# A minibinder against the S1 motif domain of translation initiation factor 2 subunit alpha

## The starting design

The starting design was an 82-residue minibinder that laid two helices and an N-terminal loop against the strands and loops of its target, the S1 motif domain of translation initiation factor 2 subunit alpha from Methanocaldococcus jannaschii. All structures and binding effects described here were computed, not measured.

Target sequence: GDIVIGTVKDVKPYGAFVELLEYPGKEGMIHISEVTSGWVKNIRDHVKVGQRVVAKVLRVDERKGHIDLSLK

Starting binder sequence: SNNFGNLSLAEKRAQLRRRRKLLIKVVKEAKEKGDDDEIVSLTESLVRELDMTRKEIRKRLPKIDPKLIDKAVRRVEAERAQ

Here is the predicted structure of the unmutated complex.
Amino acid sequence: GDIVIGTVKDVKPYGAFVELLEYPGKEGMIHISEVTSGWVKNIRDHVKVGQRVVAKVLRVDERKGHIDLSLK
Amino acid sequence: SNNFGNLSLAEKRAQLRRRRKLLIKVVKEAKEKGDDDEIVSLTESLVRELDMTRKEIRKRLPKIDPKLIDKAVRRVEAERAQ
């Protein structure tokens, strides 16, 4: 897997949505299970809107431009 | 594009250099915000994902508190020791 650098734009209980600095117009999502190796009680304890992240690319849904990301 | 997976060694090195420069810029932005946790987290990525050494990081981020760089390096080293 490749990596991407992005900015967290929105945080939901199930995941965080990320705008990709290297690929304008594309958006990634970090599922809550991909935020850390351990158990996560509240995703907002780990990611915040405006936060810069480096994430691994798990898969790309080219039809929707949706990219699944991991912080692990 | 048919670039990823087919990159020559020279192209892979150039990509690594570009990503190091980009992430260094992002760390500097985190410093401007005063967000030490973000500085540490992004510096961990410089070490873990982009293979930068403590010395290289200190050279390129001379204004970052060395204690934050040390914290990031120690965390990645601890991960690798497990």

On the binder's first helix, Arg19 formed salt bridges with target Asp2 and Glu22 and a hydrogen bond to the backbone of target Ile3. Binder Leu22, Leu23 and Ser45 covered a patch that included target Ile5 and Val54. Target Arg52 was surrounded by binder Val26, Glu29, Glu38 and Leu42, while Phe4 in the binder's loop rested on target Asp2.

## The helical face and the N-terminal loop

The first variant combined E38Q and E49D on the second helix. Binder Glu38 had leaned on target Arg52 and hydrogen-bonded to its backbone, while binder Glu49 had grazed target Ile3, Val54 and Lys56. The predicted affinity conferred by the pair roughly equalled that of the starting design, which remained the current lead. The new Gln38 kept both interactions and Asp49 lay against target Ile3, suggesting that these conservative swaps altered little.

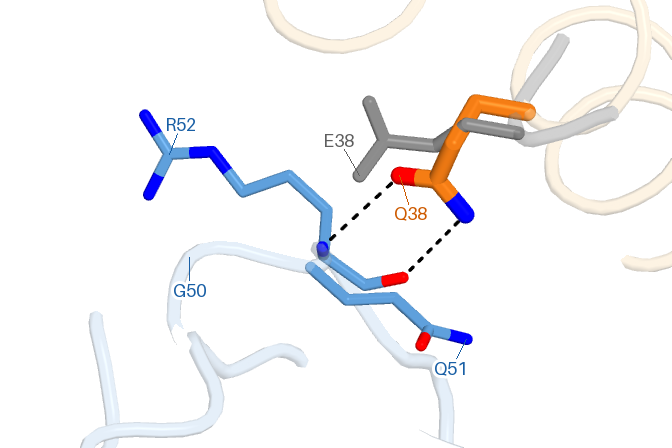
E38Q is shown with the old side chain in gray, the new one in orange, and target Gly50, Gln51 and Arg52 in blue. The close-ups each come from a single predicted structure, whose polar contacts are dashed; the discussion ignores those that don't recur across predictions.

L22R put a charge on the first helix, where leucine had contacted target Ile5 and Glu22. The swap severely compromised predicted affinity, and the variant could not be placed reliably on the target. Despite the nearby glutamate, the site probably suited a hydrophobic side chain better than a long, charged one.

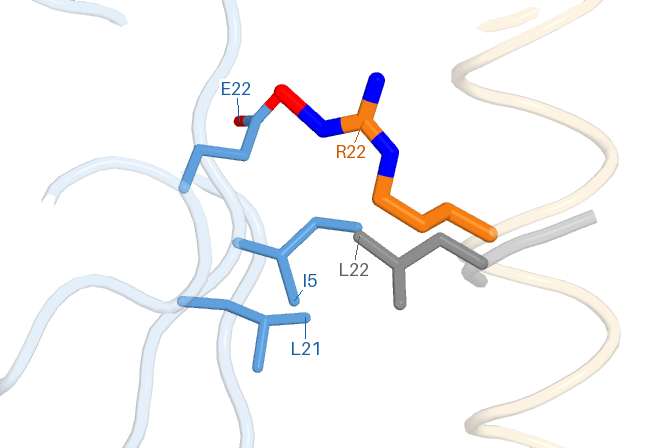
L22R is shown beside target Ile5, Leu21 and Glu22.

N3L and E38Q were made together. Asn3, in the binder's loop, had made no lasting contact, whereas binder Glu38 had engaged target Arg52. Computed affinity following these swaps increased over the current lead, and both were carried forward. Binder Leu3 made a backbone hydrogen bond to target Tyr23 and nestled among target Tyr23, Val57, Val60 and Ile67, while Gln38 retained the bond to target Arg52. Burying leucine in this hydrophobic patch was a plausible source of the gain, although neither swap was tested alone.

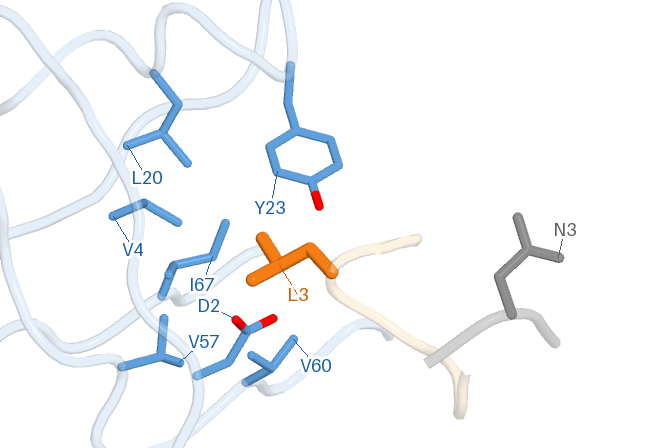
N3L is shown, with the old binder laid onto the new pose, among target Asp2, Val4, Leu20, Tyr23, Val57, Val60 and Ile67.

## Around target Arg52 and the acidic loops

Q38V replaced the glutamine bonded to the backbone of target Arg52. The modelled affinity it conferred trailed far behind that of the current lead. Binder Val38 made no persistent contact, and binder Leu3 and Leu23 lost touch with target Ile67 and Ile5, respectively. The short, nonpolar valine side chain cannot supply the hydrogen bond, which likely contributed to the loss.

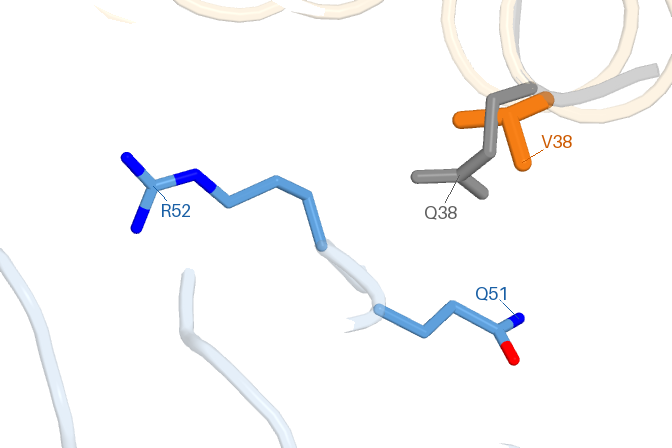
Q38V is shown with target Gln51 and Arg52.

E29A removed the first-helix carboxylate that had formed a salt bridge with target Arg52. The swap greatly compromised expected affinity. No dependable binding arrangement emerged, consistent with the charge pair helping to anchor the helix.

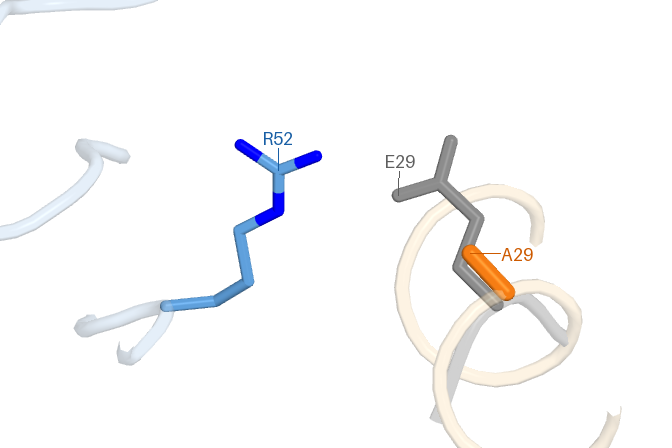
E29A is shown with target Arg52.

R19Y replaced the arginine that had paired with target Asp2 and Glu22, bonded to the backbone of target Ile3 and lain against target Ile5. Predicted affinity decreased sharply relative to the current lead, and the binder's placement became uncertain. A neutral, rigid ring presumably could not reproduce arginine's charged network.

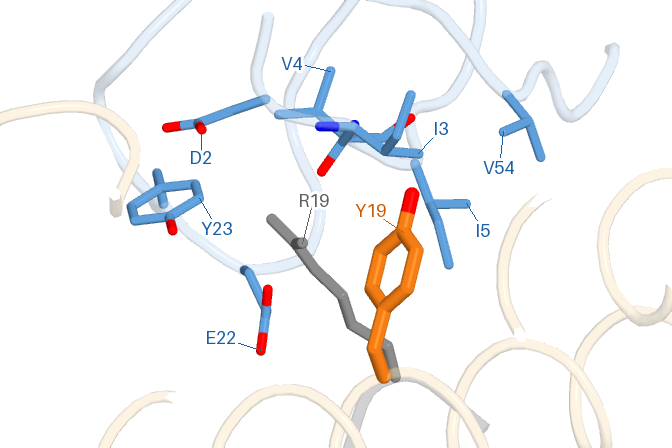
R19Y is shown among target Asp2, Ile3, Val4, Ile5, Glu22, Tyr23 and Val54.

F4V was combined with E29G. In the current lead, binder Phe4 rested on target Lys26 and Val60, and binder Glu29 paired with target Arg52. The computed affinity conferred by the swaps fell far short of the lead's. The new Val4 only brushed target Asp2, and Gly29 had no stable partner. Given E29A, losing the salt bridge may have been enough, though the smaller loop residue and glycine's poor helix propensity could also have contributed.

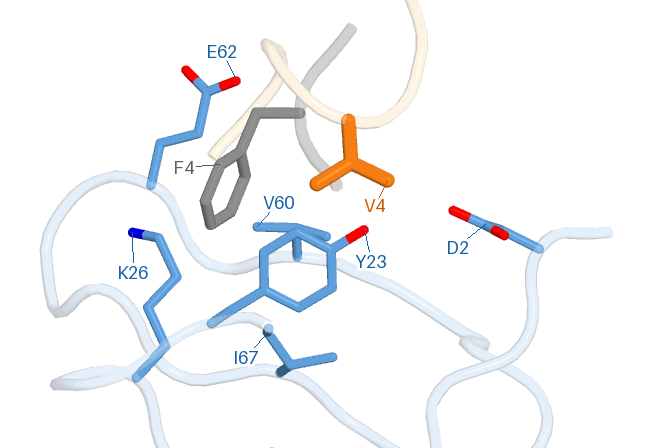
F4V is shown with target Asp2, Tyr23, Lys26, Val60, Glu62 and Ile67.

L42W enlarged a second-helix leucine that had pressed against target Arg52. The swap heavily compromised modelled affinity and left the complex without a trustworthy structure. The indole was probably too bulky for the crowded space around that arginine.

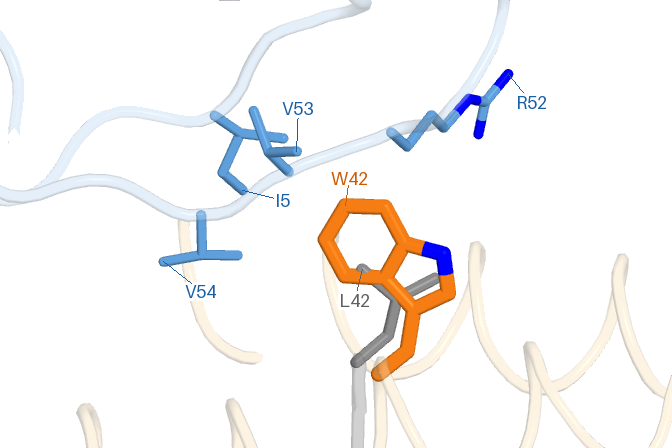
L42W is shown beside target Ile5, Arg52, Val53 and Val54.

L3K and Q38Y altered both the leucine in the target's Tyr23 patch and the glutamine bonded to target Arg52. With the current lead as reference, predicted affinity decreased steeply. The binder's position was too uncertain to assign contacts. Either a charge in the hydrophobic patch or a large ring in place of the amide could have been responsible.

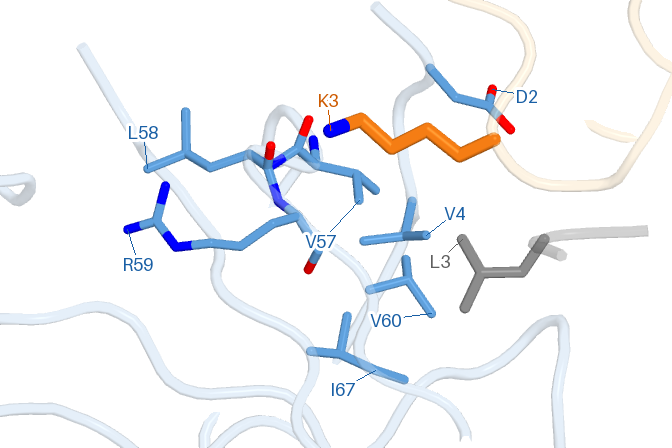
L3K is shown, with the variant laid onto the earlier design's pose, near target Asp2, Val4, Val57, Leu58, Arg59, Val60 and Ile67.

R19N substituted a short amide for the arginine bridging target Asp2 and Glu22. The expected affinity it conferred trailed that of the current lead by a wide margin. Binder Asn19 merely skimmed target Ile3, Ile5 and Glu22, without the salt bridges or backbone hydrogen bond. Polarity alone apparently could not replace reach and positive charge.

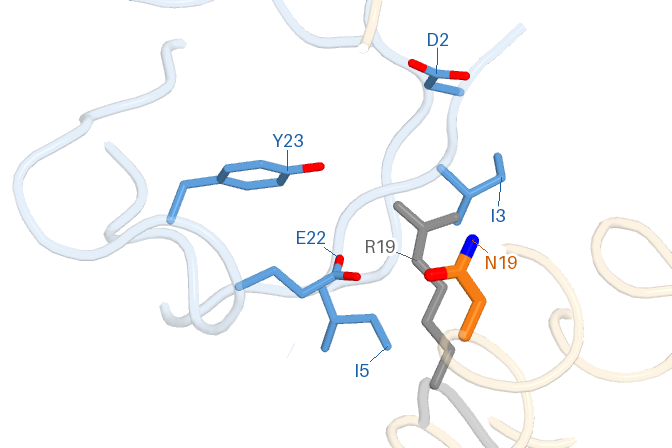
R19N is shown with target Asp2, Ile3, Ile5, Glu22 and Tyr23.

## The strand surface and the patch around target Tyr23

E49Y changed a second-helix glutamate whose only contact in the current lead was target Ile3. The swap boosted predicted affinity and was carried forward. Binder Tyr49 spread across target Ile3, Val54 and Lys56. Its ring probably covered these strand residues, including the aliphatic part of the lysine, better than a carboxylate could.

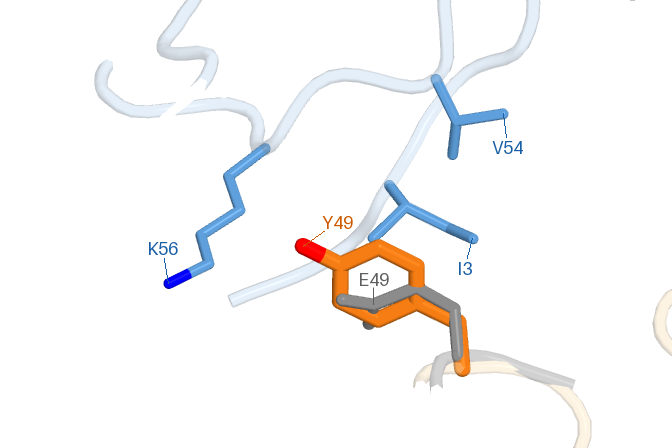
E49Y is shown with target Ile3, Val54 and Lys56.

L3F was paired with R19E. Binder Leu3 had occupied the hydrophobic patch, now with a backbone hydrogen bond to target Asp2, and binder Arg19 had bridged target Asp2 and Glu22. Modelled affinity following the swaps decreased greatly from that of the current lead. Of the patch, the new Phe3 touched only target Tyr23, while binder Glu19 sat close to the similarly charged target Glu22. Repulsion was a likely cause, although its share could not be separated from the loop change.

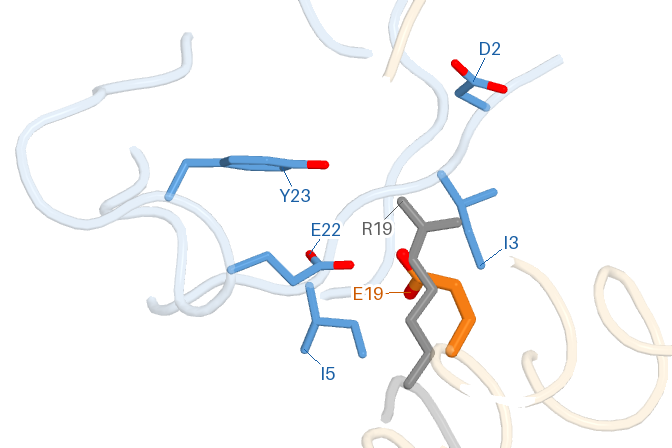
R19E is shown with target Asp2, Ile3, Ile5, Glu22 and Tyr23.

F4W and Y49E replaced the phenylalanine then lying on target Tyr23 and Lys26 and the tyrosine covering the strands. The computed affinity they conferred lagged far behind that of the current lead. Binder Trp4 reached target Asp2, Val4, Val57, Val60 and Ile67, but Glu49 retained only target Ile3. Undoing E49Y probably explained some of the loss. Tryptophan's wider contacts did not compensate, and its own effect remained unknown.

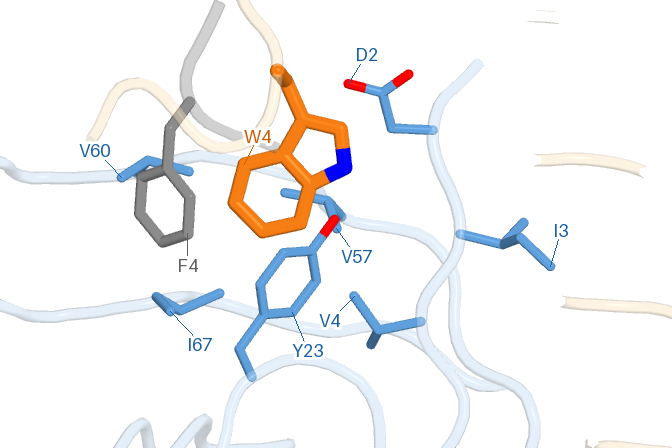
F4W is shown among target Asp2, Ile3, Val4, Tyr23, Val57, Val60 and Ile67.

L3Y and S45V changed the leucine in the patch and a second-helix serine touching target Val54. Together they strongly compromised predicted affinity. Binder Tyr3 hydrogen-bonded to target Lys26 and kept only Val60 from the target's patch. Binder Val45 still met target Val54, but binder Phe4, Leu23 and Gln38 each lost packing. Tyrosine may have fitted the patch poorly, or the branched valine may have disturbed its neighbours.

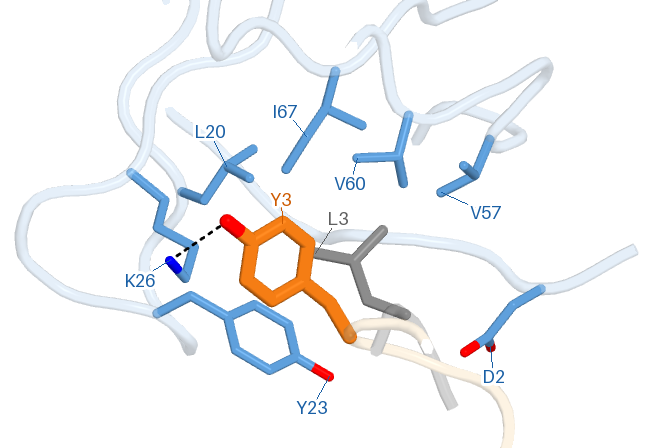
L3Y is shown with target Asp2, Leu20, Tyr23, Lys26, Val57, Val60 and Ile67.

## Along the first helix

L22V shortened a leucine that contacted target Ile5 and Leu21 in the current lead. Expected affinity decreased, though less drastically than with arginine at this position. Binder Val22 kept target Ile5 but lost target Leu21, and binder Gln38 no longer lay against target Arg52. Valine seemed to offer suitable chemistry with too little reach.

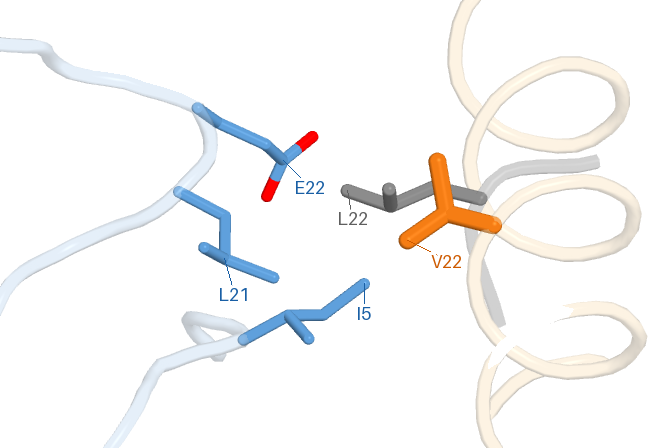
L22V is shown beside target Ile5, Leu21 and Glu22.

V26F enlarged a first-helix valine that had touched target Arg52. The predicted affinity it conferred exceeded that of the current lead, and the swap was kept. Binder Phe26 spanned target Leu21 and Arg52, although binder Leu42 lost contact with that arginine. The added hydrophobic coverage probably outweighed this loss.

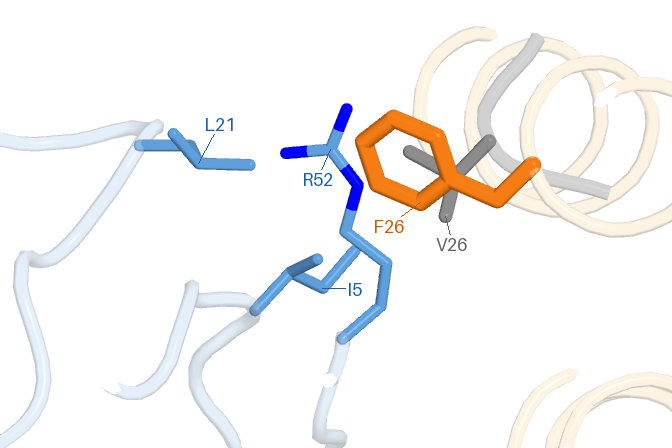
V26F is shown with target Ile5, Leu21 and Arg52.

R19L was combined with Q38E. Binder Arg19 had paired with target Glu22 and bonded to the backbone of target Ile3, while binder Gln38 had bonded to that of target Arg52. The swaps severely compromised computed affinity. The new Leu19 lay on target Ile3 and Ile5, and Glu38 on target Arg52, but those polar bonds were gone. The binder shifted, its Gln15 bonding to target Asp2 and Ile3 as its Leu3 and Phe4 lost their packing against target Tyr23. Removing the arginine was the likelier cause, given the other swaps there.

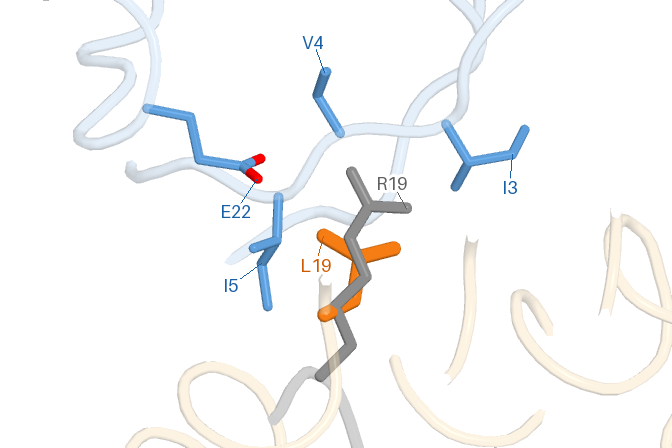
R19L is shown with target Ile3, Val4, Ile5 and Glu22.

## The interface as a whole

The best design carried N3L, V26F, E38Q and E49Y. Its interface was modelled with confidence, and its predicted binding far surpassed that of the starting design.

Final binder sequence: SNLFGNLSLAEKRAQLRRRRKLLIKFVKEAKEKGDDDQIVSLTESLVRYLDMTRKEIRKRLPKIDPKLIDKAVRRVEAERAQ

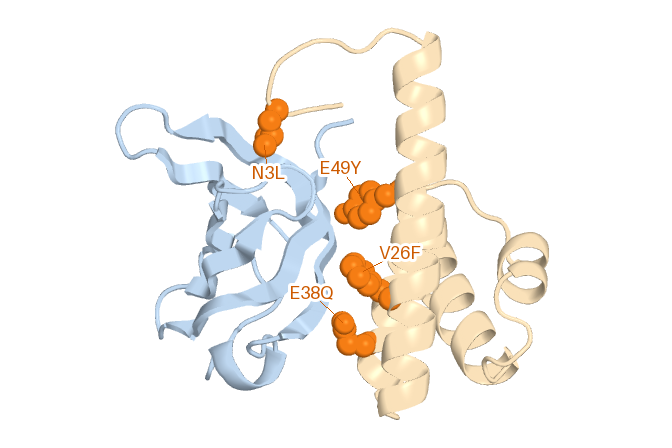
The final complex is shown with the target in pale blue, the binder in pale orange, and side chains that differ from the start as orange spheres.

The predictions favored a binder with polar anchors around a hydrophobic face. The anchors were arginine at binder position 19, reaching target Glu22 and the Ile3 backbone, glutamate at 29, pairing with target Arg52, and a hydrogen-bonding side chain such as glutamine at 38, meeting that arginine's backbone. Hydrophobic coverage was best with leucine at binder position 22 over target Ile5, phenylalanine at 26 beside target Leu21, and tyrosine at 49 across target Ile3, Val54 and Lys56. Binder Leu3 and Phe4 suited the region around target Tyr23, although they were varied only alongside other swaps.

The predictions disfavored every tested replacement of binder Arg19 or Glu29, as well as arginine or valine at 22, valine at 38 and tryptophan at 42. Aromatic rings were favored where they extended coverage of the target's nonpolar surface while leaving the polar anchors in place.